The starting design is a nanobody directed at a putative HAD-superfamily hydrolase from Streptomyces. Everything said here about structures and binding comes from computational prediction rather than measurement.

Target: MELPEDCAGVLLDLDDTLIDFSEASPAALAHVLGPDADFAEWMELTEELYPRFTAGAIGYRELERRRLAALLTRMGRPVPDVPELDAVEAHRRREVESRLRLYPDVLPFLARVRASGRRIGVLSNSDGPQQRRRTEQLGLAPWLDAMTVSGDTGIAKPRREAFALACRRLGVPAARTVHIGDSLEADALGAHGAGLGAVWLHRPHRGPTPPPPARGVAVATTLDALV

Starting nanobody: QVQLQESGGGLVQAGGSLRLSCAASGRTSSIKIMGWFRQAPGKEREFVAAIQWSGVITNYADSVKGRFTISRDNAKNTVYLQMNSLKPEDTAVYYCAAFARPYDGPYRTYWGQGTQVTVSS

Residues are numbered sequentially along each chain, not by an antibody scheme. The nanobody lies against a largely helical patch, where its I33, A50 and F99 meet target W143 and framework residues F37, F47 and W111 cover target P108, A111 and A115. Its Q52 and R101 hydrogen-bond to the target's backbone.

## Mutant 1

What happens when F99Y and Y107M are made together in CDR3?

Result: The pair is predicted to impair binding. Originally, F99 rests against target R114 and W143, while Y107 lies on target R114 and P142 and hydrogen-bonds to the P142 backbone. The edits add a hydroxyl to one ring and replace the other with a flexible chain. The mutant cannot be placed reliably, and either edit could be responsible.

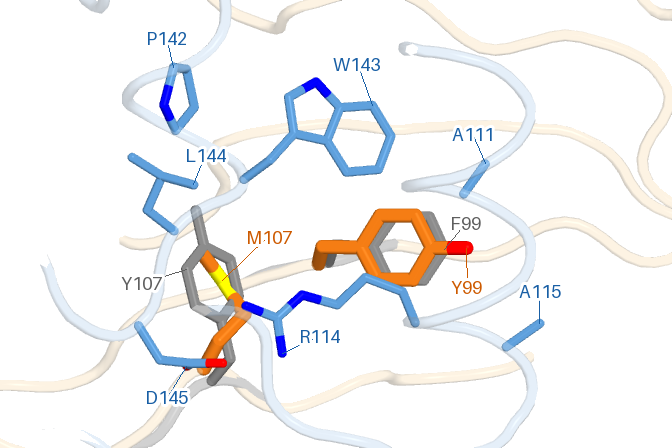
F99Y and Y107M near target R114, P142 and W143, with old side chains gray, new ones orange and target residues blue. Each close-up shows one of several predicted models, with close polar atoms joined by dashes; the description keeps to bonds found in a majority of the models.

## Mutant 2

How does A50Y in CDR2 fare?

Result: The calculation disfavors it. Alanine's methyl group sits against target W143, and with tyrosine no dependable pose emerges. There may be too little room for a ring.

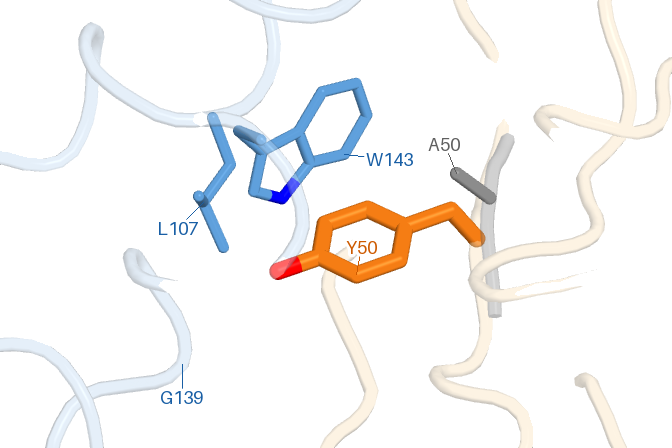
A50Y with target L107, G139 and W143.

## Mutant 3

What do Y107I and R108K do in CDR3?

Result: They are predicted to improve binding greatly, and both enter the baseline. Position 107 gives up its contacts with target P142, keeps R114 and gains W143, while its backbone now hydrogen-bonds to target D145. Binder P106 also comes to rest on target R119, and binder D62 is no longer close to the like-charged target D224.

A compact hydrophobic side chain plausibly suits the tryptophan and the nonpolar stem of R114. Position 108 makes no lasting contact before or after, which points toward Y107I, but neither edit is tested alone.

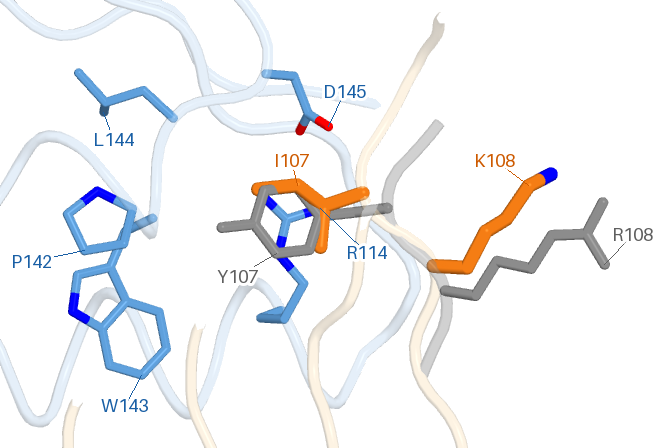
Y107I and R108K with target R114, P142, W143, L144 and D145.

## Mutant 4

What is the effect of R101Y in CDR3?

Result: It is predicted to destabilize the complex severely. Baseline R101 hydrogen-bonds to the backbone of target L144, a role suited to arginine's long reach and polar tip. A rigid ring may be unable to do the same, though the mutant's position is too uncertain to tell.

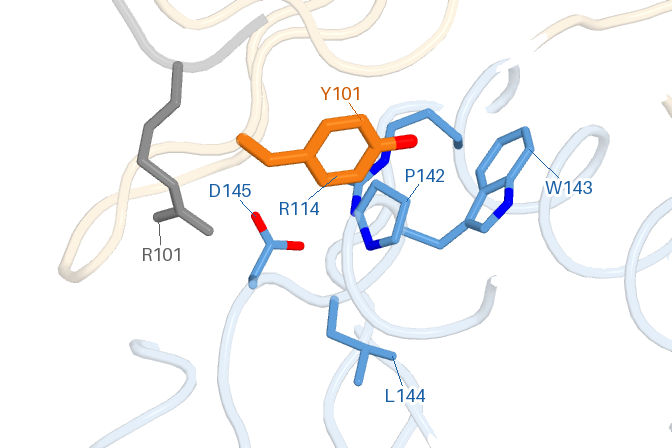
R101Y laid onto the baseline pose, near target L144 and D145.

## Mutant 5

What follows from T109E in CDR3?

Result: The predicted effect is strongly negative. T109 only grazes target R114. An acid might seem a natural partner for that arginine, yet the glutamate mutant has no trustworthy pose, and so faint an original contact does little to explain why.

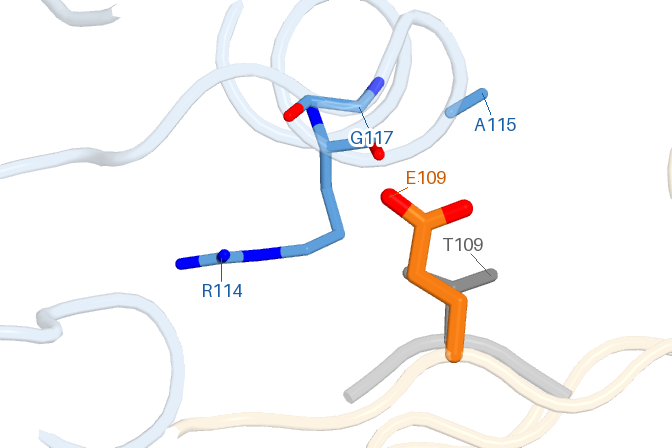
T109E laid onto the baseline pose, with target R114, A115 and G117.

## Mutant 6

How does the complex respond to I107K in CDR3?

Result: Binding is predicted to be greatly impaired. I107 nestles against target R114 and W143, whereas the lysine mutant finds no clear placement. Putting a positive charge beside an arginine, in place of a hydrophobic contact, is a likely cost.

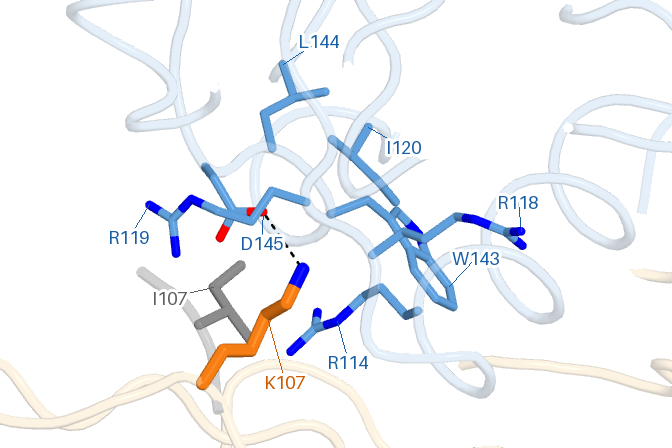
I107K with target R114, W143 and D145.

## Mutant 7

What about P106S with I107V, side by side in CDR3?

Result: The calculation heavily disfavors the pair. P106 leans on target R119, and I107 on target R114 and W143. Serine may loosen the loop, and valine offers less nonpolar surface. No reliable pose is found, and the two effects cannot be separated.

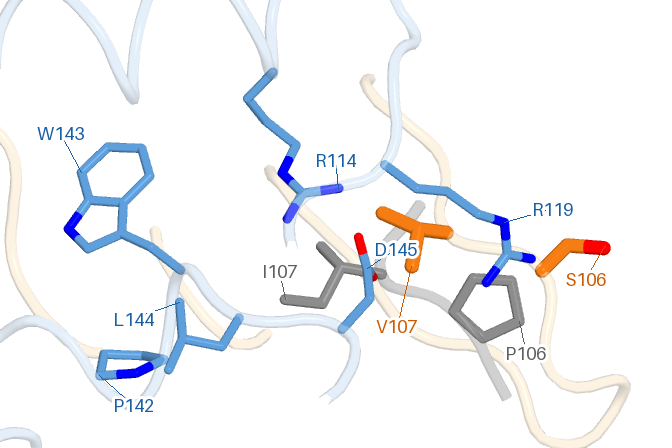
P106S and I107V with target R114, R119 and W143.

## Mutant 8

What does P106T do on its own?

Result: The predicted effect is negative. Threonine lies against target R119 just as proline does, so the contacts do not account for the difference. Proline's ring restricts the backbone and may help hold CDR3 in shape.

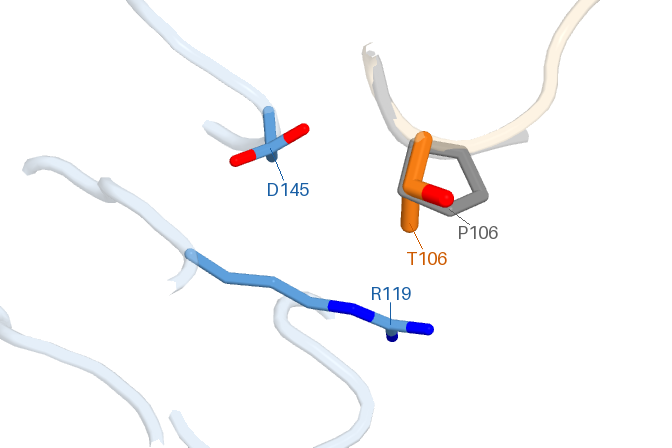
P106T with target R119 and D145.

## Mutant 9

How does T109Y in CDR3 compare with the baseline?

Result: It is predicted to impair binding severely. Threonine's light touch on target R114 gives way to a complex that cannot be modelled with confidence. Since glutamate also fares poorly here, this spot may have little tolerance for larger side chains.

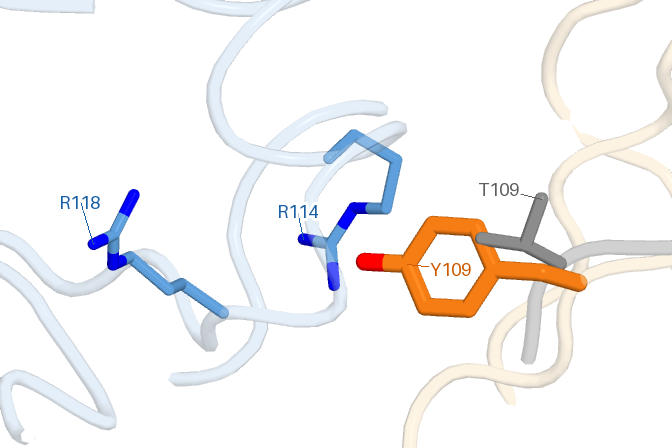
T109Y laid onto the baseline pose, with target R114 and R118.

## Mutant 10

What comes of I57V in CDR2?

Result: The edit is predicted to destabilize the complex markedly. I57 brushes target L107, Q137, L138 and G139. Valine, one carbon smaller, reaches only G139, and binder Q52 stops resting on that glycine. Isoleucine may fill a shallow hollow, although these light contacts only partly explain so large an effect.

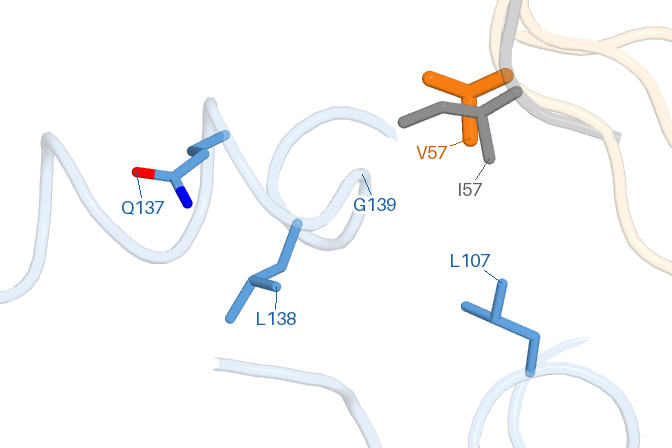
I57V with target L107, Q137, L138 and G139.

## Mutant 11

What happens with K32Y in CDR1 and F99V in CDR3?

Result: The pair is strongly disfavored by the calculation. K32 skims target P142, while F99 covers target R114 and W143. The mutant's placement is unresolved. Losing a central aromatic ring is a plausible cause, but K32Y could also contribute.

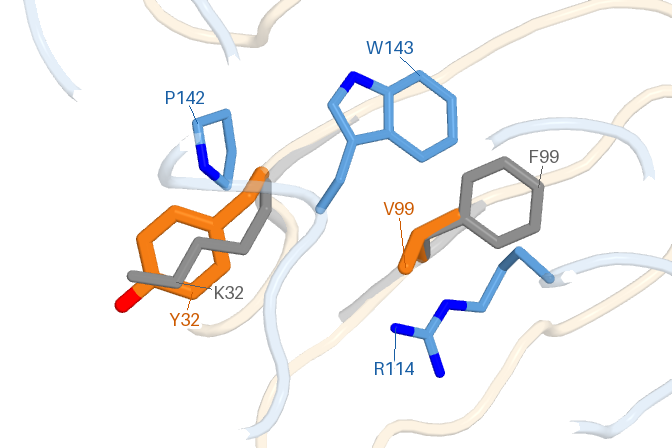
K32Y and F99V laid onto the baseline pose, with target R114, P142 and W143.

## Mutant 12

What does Y103G do in CDR3?

Result: It is predicted to stabilize the complex and joins the baseline. Neither tyrosine nor glycine makes steady contact with the target, so the benefit appears indirect. Glycine permits backbone angles that may help the loop settle. In the new baseline, binder T109 hydrogen-bonds to the backbone of target R114.

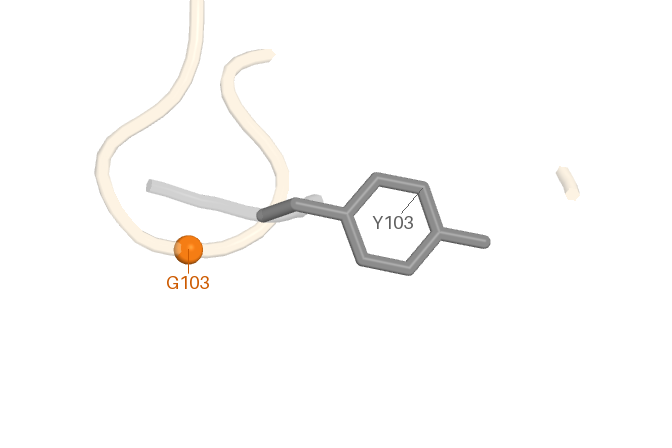
Y103G, with no target residue close enough to be drawn.

## Mutant 13

How do Q52Y in CDR2 and P106Y in CDR3 fare together?

Result: Their predicted effect is strongly negative. Y52 retains glutamine's contacts with target G139 and P142, including the hydrogen bond to the G139 backbone, and adds one to target W143. Y106 stays on target R119, extends to D145 and L170, and hydrogen-bonds to the backbone of target R169.

These added contacts leave the outcome unexplained. Losing proline's constraint would fit the P106T result, but Q52Y is never tested separately.

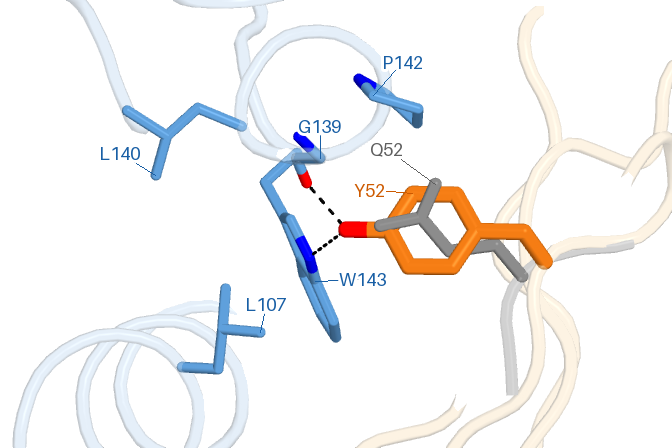
Q52Y with target G139, P142 and W143.

## Mutant 14

What is the outcome of T109Q in CDR3?

Result: The calculation disfavors it. Threonine's hydrogen bond to the backbone of target R114 disappears, and glutamine merely brushes target R114, A115 and G117. Its polar group probably sits too far out to replace threonine's hydroxyl.

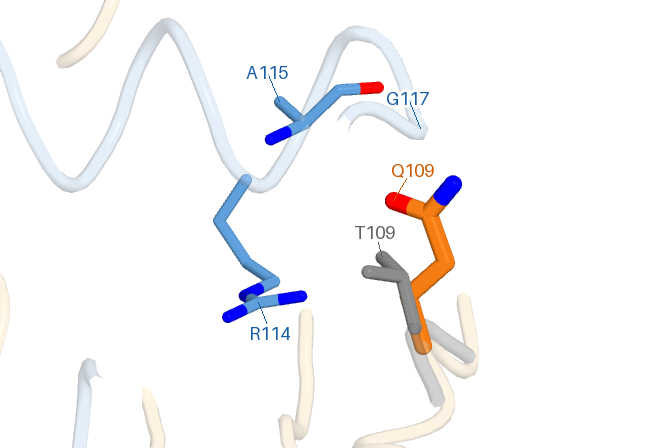
T109Q with target R114, A115 and G117.

## Mutant 15

What does I107R do in CDR3?

Result: It is predicted to destabilize the complex greatly. I107 fits against target R114 and W143, with its backbone bonded to target D145, while the arginine mutant has no convincing pose. As with lysine, a long, positively charged chain seems ill suited here, despite the nearby aspartate.

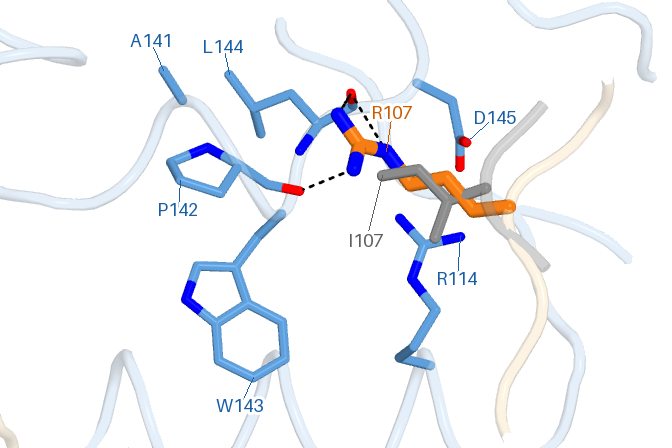
I107R with target R114, W143 and D145.

## Mutant 16

What follows when R101I and T109E are combined in CDR3?

Result: Binding is predicted to be severely impaired. In the baseline, R101 and T109 hydrogen-bond to the backbone of target L144 and R114, respectively. Isoleucine's side chain cannot donate such a bond, nor can a charged glutamate's, and the mutant's pose is uncertain. T109E alone is already strongly disfavored on an earlier baseline, so the share due to R101I is unknown.

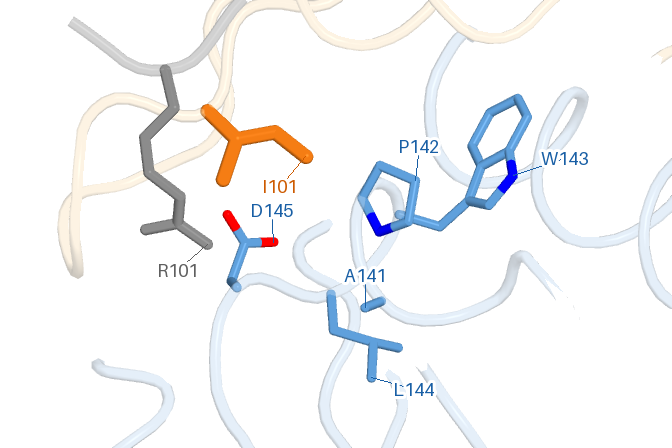
R101I laid onto the baseline pose, near target L144 and D145.

## Mutant 17

How does N59A in CDR2 fare?

Result: It is predicted to improve binding substantially and is carried forward. Both asparagine and alanine sit against target L107, and a small nonpolar group probably suits that leucine better than an amide that must shed water. Binder Q52 loses its hydrogen bond and packing with target G139, so those contacts appear dispensable in this design.

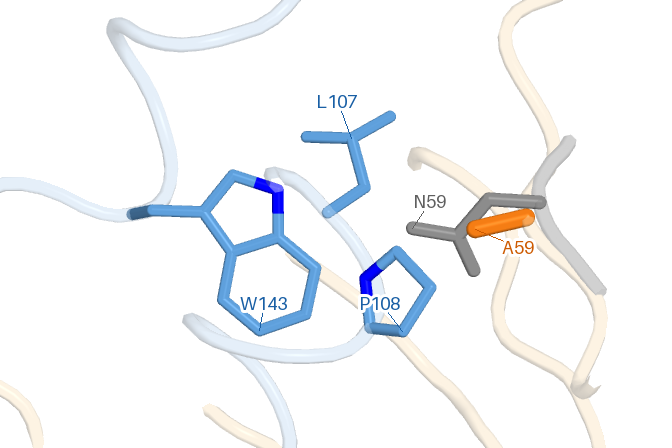
N59A with target L107, P108 and W143.

## What the predictions favor

The best design overall carries N59A, Y103G, Y107I and R108K. The calculation strongly favors it over the start and models its interface with confidence.

Final nanobody: QVQLQESGGGLVQAGGSLRLSCAASGRTSSIKIMGWFRQAPGKEREFVAAIQWSGVITAYADSVKGRFTISRDNAKNTVYLQMNSLKPEDTAVYYCAAFARPGDGPIKTYWGQGTQVTVSS

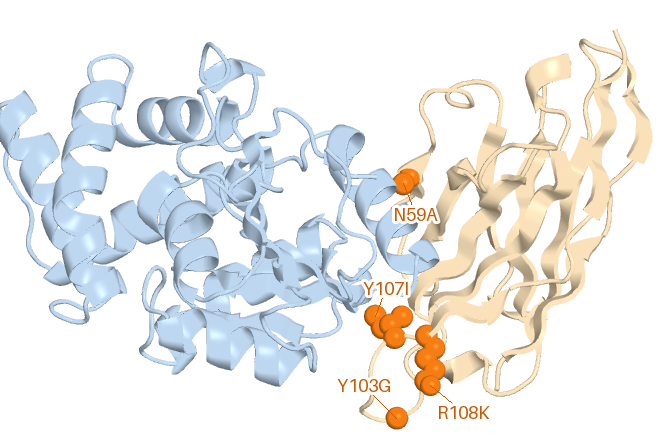
The whole final complex, with the target pale blue, the binder pale orange and side chains that differ from the start as orange spheres.

The predictions favor a nonpolar center around target W143 and the stem of R114, supplied by binder I33, a small A50, an aromatic F99 and a branched I107. Beside it, alanine at binder position 59 suits target L107, and isoleucine at 57 reaches target L138. Framework residues F37, F47 and W111 cover the helix bearing target P108, A111 and A115, though they and I33 are never varied.

Around that center, the favored polar contacts involve backbone atoms. Binder R101 bonds to the backbone of target L144 and D145, the short T109 to that of target R114, and the backbone of I107 to target R114 and D145. Proline at binder position 106, against target R119, and glycine at 103 are also preferred, probably for the shape they give CDR3.

On the binder, the predictions argue against positive charge at 107, larger side chains at 50 or 109, shortening I57, and replacing R101 or P106. Neither extra contacts nor a seemingly complementary charge is enough to improve predicted binding to this target.